Researcher: The site on this DUF551 domain-containing protein from Moraxella bovis is mostly helical and mixes greasy side chains with charged and polar ones. How does a binder cover the first kind without stranding the others away from water? We start from a 64-residue minibinder with two helices.

Target: MTALPLFFGEVNMNSLDIIKQHIIKTLTFYNLSRKNKSLRAELGKIHSLADKLSENNSWISVDDELPPDFESVLTLSIMNTYQILSLQKNGEYFDFARKETVRVDYITHWQPLPQPPKE

Starting binder: SKSKKELLEELKESRETLKRALKEIKQEMKKNGMSGPDRFIVYHLKMALKLIKEYREEEARAAQ

Co-folded model of the target and the binder:
């Protein structure tokens, strides 16, 4: 069995992104040559699942690991709302943009902020 | 709302459906000949199926 070659594209792409690229390519060529509606729907479903898994894979439960102190992170609340917060040394979260303190028990998950876009 | 485990199970089911579709496409090509786009369809679909399987296996290892 030949080992899988390196991923296509740049080294900073994750596997879910690569899967989505192949799905989109399949859809592109399939639409040009065939009109099977059930296959198109299934390809779209897999793309949507990859999107949702990318969101779930990024979230870290505060019960598993707290965010680094003093670092701004994207947080998810018990109300499924999003905030950018920083964990302070007093154990509470702080929103620097709104100048608000947020209770530690309000936040259930966090993830690192994405890198800013390239110039 | 859906958990990561539920999403992975749905992905497994969708992958099986896609495998069957690939088999049907290959059989049709054997019967009717292969068009230019057919080669790209087969390639990208095979790659997607392989990468989905590998992703699911890595997630299963990480969950242990």
């Amino acid at each position: 069995m030949t080992a899988l070659p390196l991923f296509f594209g740049e080294v900073n792409m994750n596997s879910l992104d690569i899967i989505k690229q192949h799905i989109i390519k399949t859809l592109t060529f399939y639409n040009l040559s065939r009109k099977n509606k059930s296959l198109r729907a299934e390809l779209g479903k897999i793309h949507s699942l990859a999107d949702k898994l990318s969101e779930n894979n990024s979230w870290i439960s505060v019960d598993d690991e707290l965010p680094p102190d003093f670092e701004s992170v994207l947080t998810l609340s018990i109300m499924n709302t999003y905030q950018i917060l920083s964990l302070q040394k007093n154990g509470e979260y702080f929103d620097f943009a709104r100048k608000e303190t947020v209770r530690v028990d309000y936040i259930t998950h966090w993830q690192p902020l994405p890198q800013p876009p390239k110039e | 709302s859906k958990s990561k485990k539920e999403l992975l199970e749905e992905l497994k089911e969708s992958r099986e459906t896609l495998k069957r579709a690939l088999k049907e496409i290959k059989q049709e090509m054997k019967k009717n000949g292969m068009s230019g786009p057919d080669r790209f369809i087969v390639y990208h679909l095979k790659m997607a199926l392989k990468l989905i399987k590998e992703y699911r296996e890595e997630e299963a290892r990480a969950a242990q």

Modeller: All structures and effects here are computed predictions, and real binding may differ.

Researcher: Take the starting binder as the baseline. What do the mutations L7G, E28Q and K50L do?

Modeller: Together they are predicted to be deleterious. In helix 1, Leu7 rests against target Lys52 and Leu53, whereas glycine hardly reaches the target. Binder Lys4 also loses its hydrogen bond to target Asn57. The other two positions make no lasting contact, so glycine, a poor helix former, is the likeliest cause.

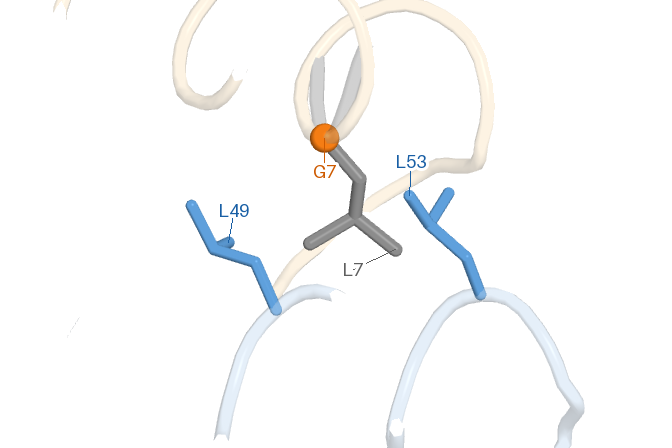
L7G near target Leu49 and Leu53, with the old binder overlaid on the new pose, the old side chain gray, the new residue orange and target residues blue. In every panel, a dashed line is a polar contact in that particular model; the discussion ignores those that don't recur across predictions.

Researcher: And P37E, in helix 2?

Modeller: It is predicted to be beneficial and joins the baseline. The contacts don't explain why: proline lies against target Phe29 and Ser33, while glutamate only grazes Phe29. Glutamate may simply suit the helix better.

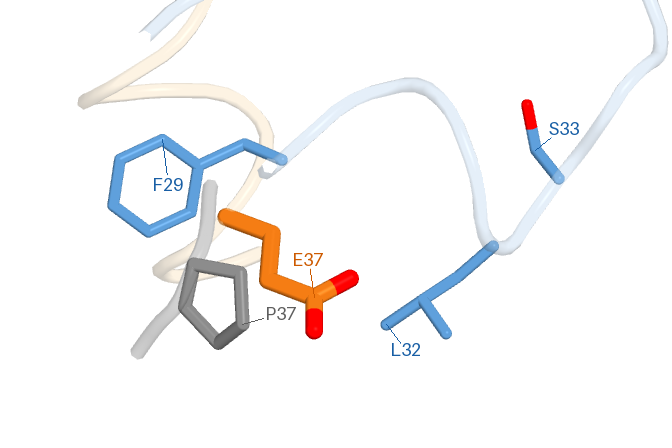
P37E beside target Phe29, Leu32 and Ser33.

Researcher: What about K5R with I25A?

Modeller: The prediction is neutral, so neither is kept. Binder position 5 stays off the interface, and position 25 only brushes target Leu39 with either side chain, so there is probably little to lose.

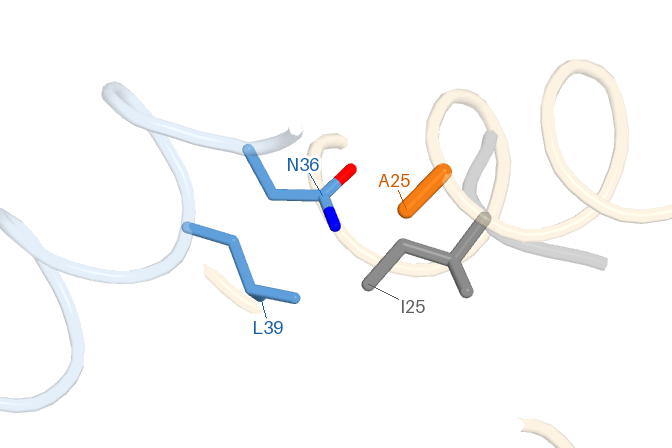
I25A near target Asn36 and Leu39.

Researcher: How does the design with L18E, A21K and L45M fare?

Modeller: It is predicted to be deleterious. Binder Leu18 sits on target Leu43 and Ile46. Glutamate still reaches them, but brings a negative charge close to target Glu42. That plausibly outweighs the new hydrogen bonds from Lys21 to target Ser38 and the contact of Met45 with target Leu39.

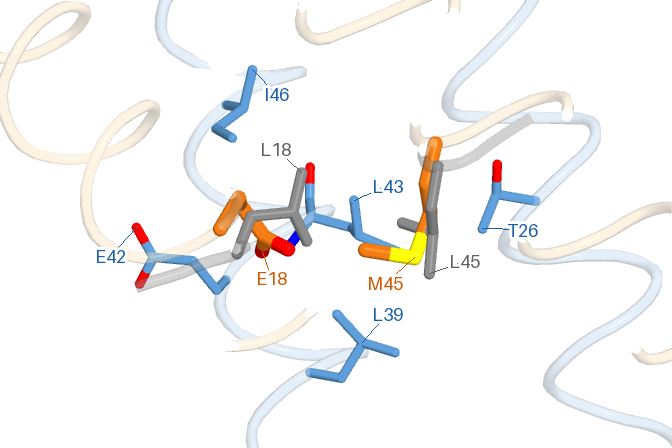
L18E and L45M among target Thr26, Leu39, Glu42, Leu43 and Ile46.

Researcher: S14Y and T17F?

Modeller: The pair is predicted to be strongly deleterious, with no reliable placement of the binder. In the baseline, Ser14 hydrogen-bonds to target Glu42, and Thr17 lies against the same residue. Two aromatic rings may not fit where the helices approach so closely.

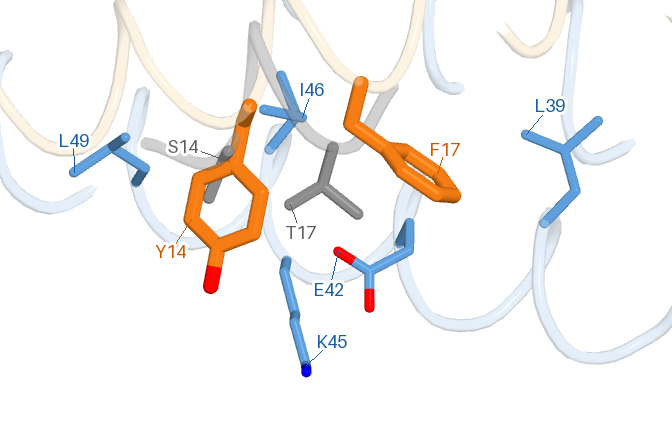
S14Y and T17F with target Leu39, Glu42, Lys45, Ile46 and Leu49.

Researcher: What of S1D and S3E, in the binder's opening loop?

Modeller: They are predicted to be neutral, and the baseline stands. Ser1 only skims target Trp59, and neither new carboxylate finds a steady partner.

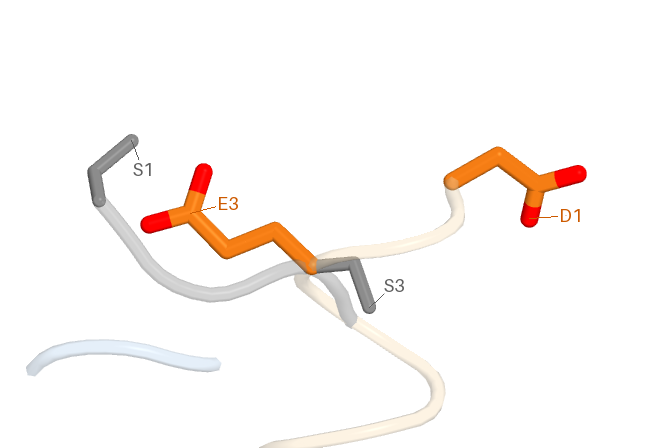
S1D and S3E, with the old binder overlaid on the new pose and no target residue close enough to draw.

Researcher: And the charge reversal E54K?

Modeller: Neutral again in the prediction, and not kept. This helix 2 position has no persistent target contact with either charge.

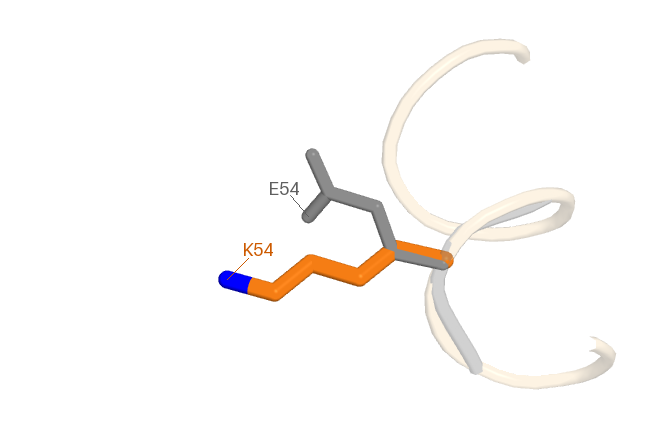
E54K, with the old binder overlaid on the new pose and no target residue nearby.

Researcher: What happens with L18Y, L51R and I52M?

Modeller: A strongly deleterious effect is predicted, without a trustworthy pose. All three original residues meet hydrophobic target side chains: Leu18 meets Leu43 and Ile46, Leu51 meets Ile18 and Ile19, and Ile52 bridges Ile19 and Ile46. Added bulk and charge probably disrupt that fit, though no single mutation can be blamed.

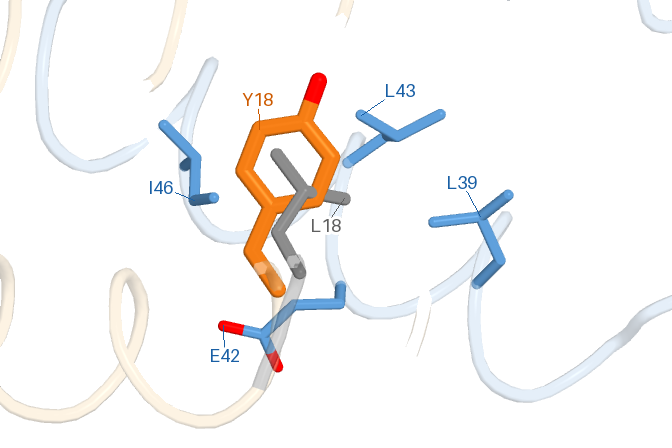
L18Y with target Leu39, Glu42, Leu43 and Ile46.

Researcher: How about L8Y, H44W and L51Y?

Modeller: This design is predicted to be deleterious. Trp44 spreads over more of the target but gives up histidine's hydrogen bond to target His22, and Tyr8 largely loses leucine's contact with target Leu53. Tyr51 adds target Ser15, yet wider coverage apparently fails to compensate.

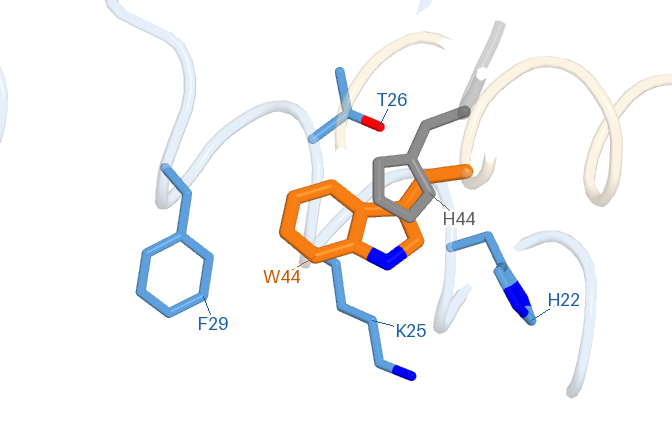
H44W against target His22, Lys25, Thr26 and Phe29.

Researcher: K5N with A48H?

Modeller: That is predicted to be neutral and is not carried forward. Binder Ala48 scarcely reaches target His22 and Ile23; histidine contacts both, plus Leu43, and hydrogen-bonds to Thr26. But the binder shifts, losing the bond from His44 to target His22 and the contact of Leu51 with target Ile19. Gains and losses may cancel.

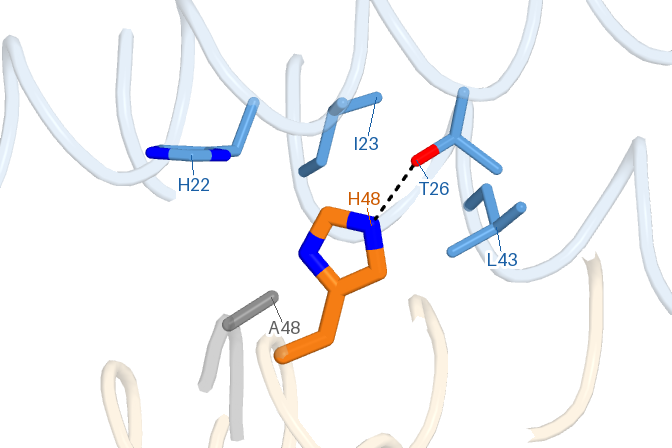
A48H among target His22, Ile23, Thr26 and Leu43.

Researcher: What does L11Y do alone?

Modeller: It is predicted to be strongly deleterious, and no dependable complex emerges. Leu11, in helix 1, nestles against target Leu49, presumably in a space that cannot take a larger ring with a polar tip.

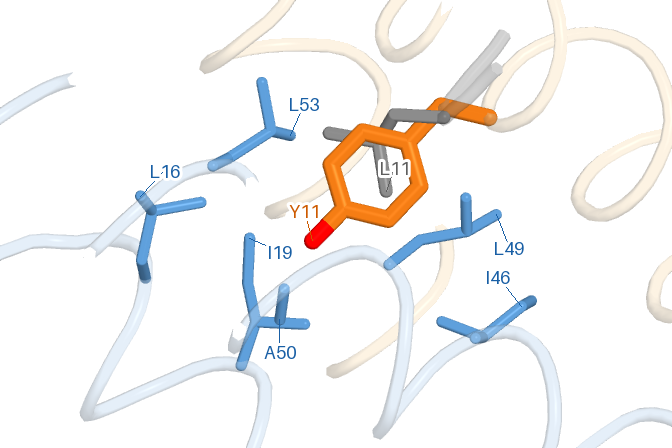
L11Y with target Leu16, Ile19, Ile46, Leu49, Ala50 and Leu53.

Researcher: And E10D, S14Q and L51R?

Modeller: The predicted effect is deleterious, though the contacts give no clear reason. Asp10 still meets target Leu49, Gln14 keeps the hydrogen bond to target Glu42, and Arg51 stays on target Ile18 and Ile19. A charge beside those isoleucines, or crowding at binder position 14, could be the cost.

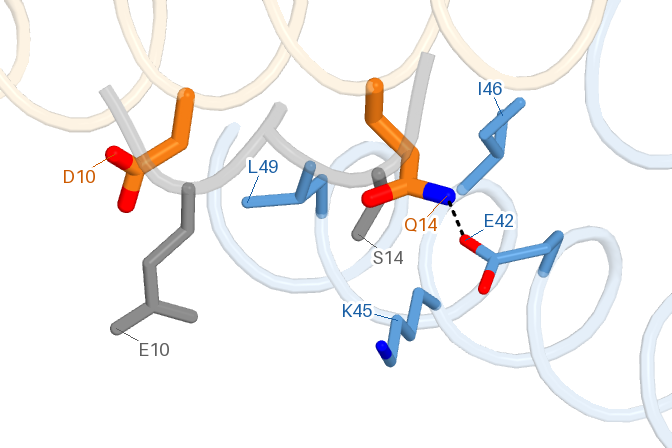
S14Q and E10D facing target Glu42, Lys45, Ile46 and Leu49.

Researcher: What about E37D with Y55T?

Modeller: Strongly deleterious, by the prediction. Binder position 37 remains marginal to the interface. Tyr55, however, covers target Leu16, and threonine trades that for a hydrogen bond to target Ser15. Losing the ring is the likelier cause, although aspartate also favors helices less than glutamate does.

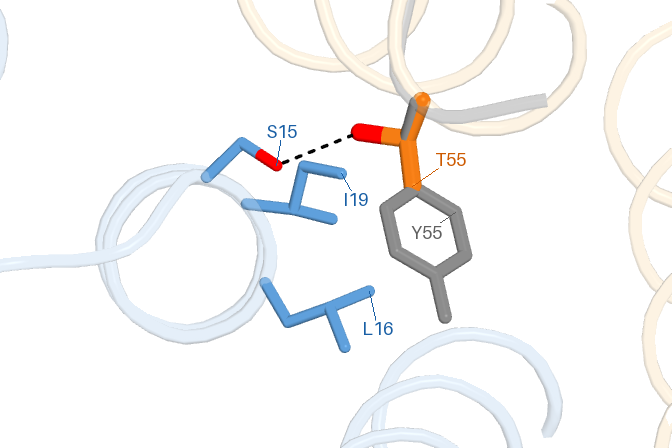
Y55T near target Ser15, Leu16 and Ile19, with the old binder overlaid on the new pose.

Researcher: L18F and A48W?

Modeller: These are predicted to be strongly deleterious, leaving the pose uncertain. Binder Leu18 already fits against target Leu43 and Ile46, and the room between Ala48 and target His22 and Ile23 may be modest. Both replacements are hydrophobic, which points to size or shape.

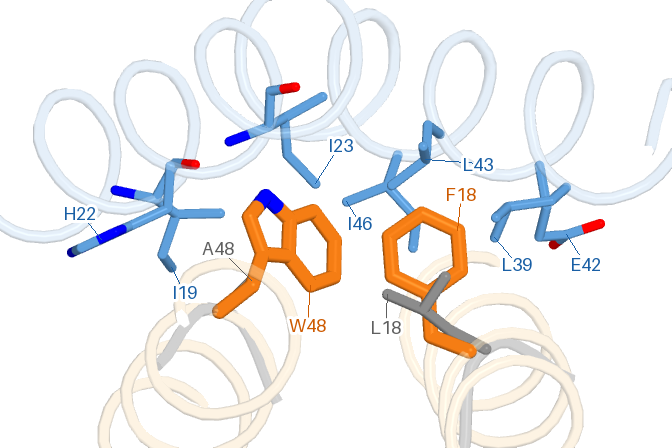
L18F and A48W laid onto the earlier design's pose, near target His22, Ile23, Leu43 and Ile46.

Researcher: How do S1W and S14Y fare together?

Modeller: The combination is predicted to be strongly deleterious. Trp1 reaches target Leu76 and His109, while Tyr14 lies across target Lys45, Ile46 and Leu49 without serine's hydrogen bond to Glu42. Both designs containing Tyr14 fare badly, suggesting it is too large, though neither isolates it.

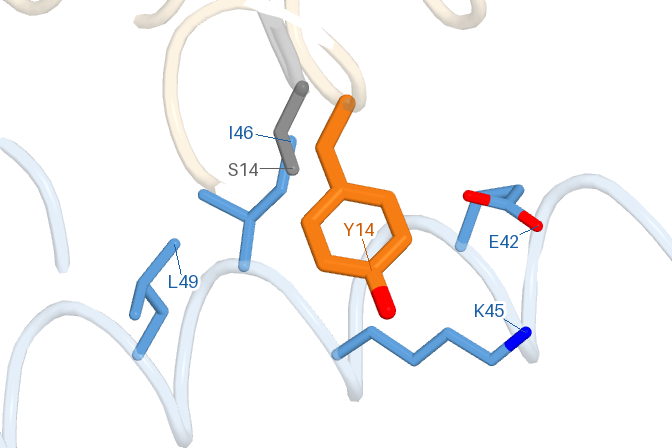
S14Y beside target Glu42, Lys45, Ile46 and Leu49.

Researcher: What about I41F and L51I?

Modeller: They are predicted to be beneficial, and both enter the baseline. Phe41 keeps isoleucine's contacts with target Phe29 and Tyr30 and adds Thr26 and Leu39. Further along helix 2, Ile51 retains target Ile18 and Ile19 and adds Ser15. The ring plausibly fills an aromatic and aliphatic patch better, but either mutation could contribute.

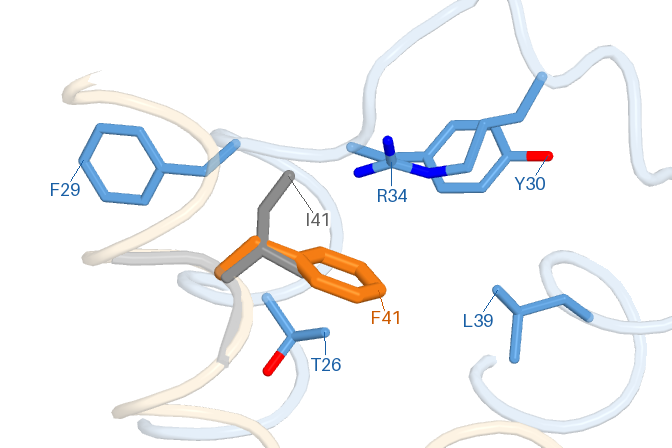
I41F among target Thr26, Phe29, Tyr30, Arg34 and Leu39, with the old binder overlaid on the new pose.

Researcher: And L8M with E58Q?

Modeller: A neutral result is predicted, so the baseline holds. Met8 covers target Leu53 as leucine does, and binder position 58 only grazes target Ser15 either way.

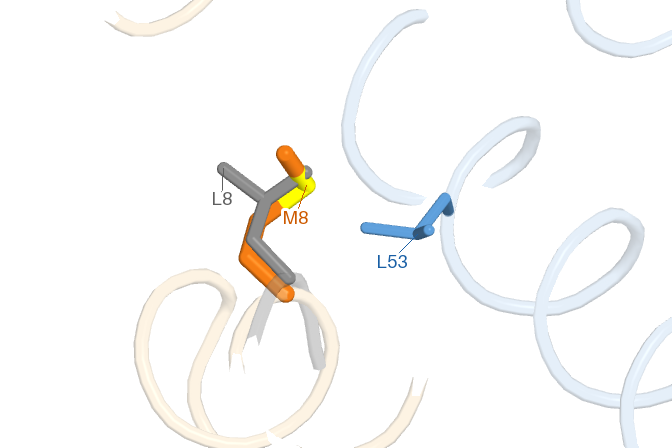
L8M against target Leu53.

Researcher: What do A21M, M29L and A48I do?

Modeller: The set is predicted to be beneficial, and all three are kept. Where Ala21 hardly reaches target Leu39, methionine contacts it along with Ser38 and Glu42. Binder position 29 moves from target Arg34 to Leu32, and position 48 now meets target His22 as well as Ile23. A few helix 1 contacts lapse, but moderate hydrophobic side chains seem to fill spare room. Their individual shares are unknown.

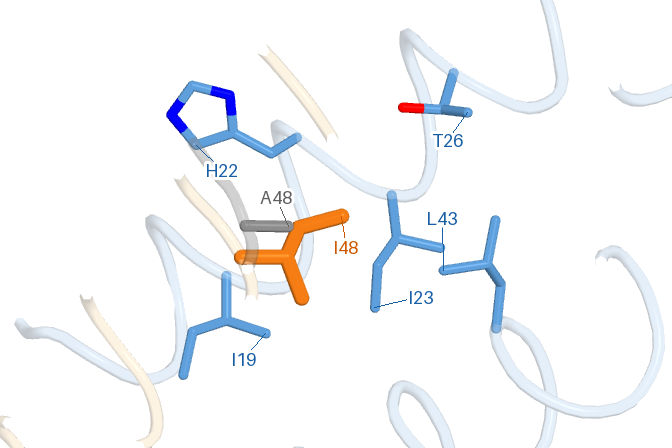
A48I among target Ile19, His22, Ile23, Thr26 and Leu43.

Researcher: L7S and S14A?

Modeller: They are predicted to be neutral and are not adopted. Ser7 keeps target Leu53 but loses Lys52. Ala14 keeps target Ile46 without the hydrogen bond to Glu42, suggesting that smallness matters more there than the bond.

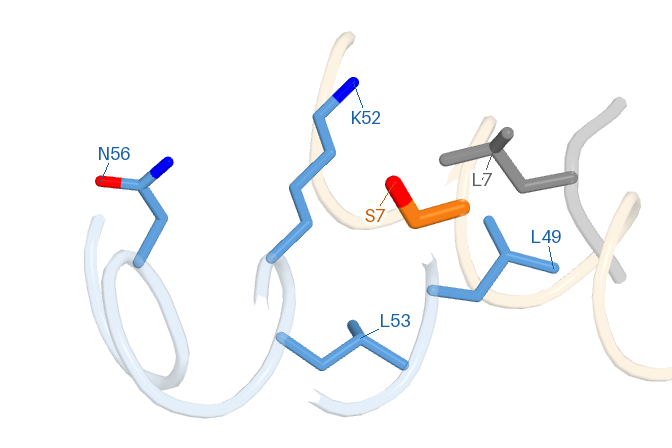
L7S near target Leu49, Lys52, Leu53 and Asn56.

Researcher: Which design ranks best overall?

Modeller: The one carrying A21M, M29L, P37E, I41F, A48I and L51I. It is predicted to be far better than the start, and its interface is modelled with confidence.

Its sequence: SKSKKELLEELKESRETLKRMLKEIKQELKKNGMSGEDRFFVYHLKMILKIIKEYREEEARAAQ

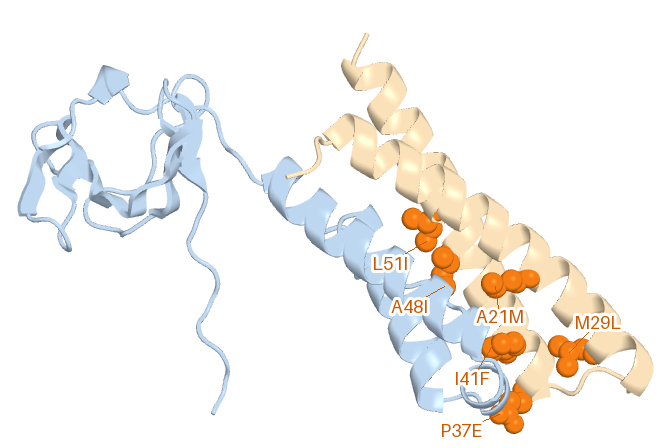
The whole final complex, with the target pale blue, the binder pale orange and side chains that differ from the start as orange spheres.

Researcher: So what does this target want from a binder?

Modeller: The predictions favor a hydrophobic face of carefully matched size, though most of the evidence comes from combined mutations. On helix 1, that means Leu11 against target Leu49, Leu18 against target Leu43 and Ile46, and a small serine or alanine at 14 between them. Met21 and Leu29 extend the face to target Leu39 and Leu32.

On helix 2, they favor glutamate over proline at 37, Phe41 by target Tyr30 and Leu39, and His44 hydrogen-bonded to target His22. Isoleucines at 48, 51 and 52 cover target Ile18, Ile19 and Ile23, and the Tyr55 ring lies on target Leu16.

They disfavor aromatic rings at binder positions 11, 14 and 18, and probably a negative charge at 18, arginine at 51, glycine at 7 or a small residue at 55. Changing charge away from the interface is expected to do little.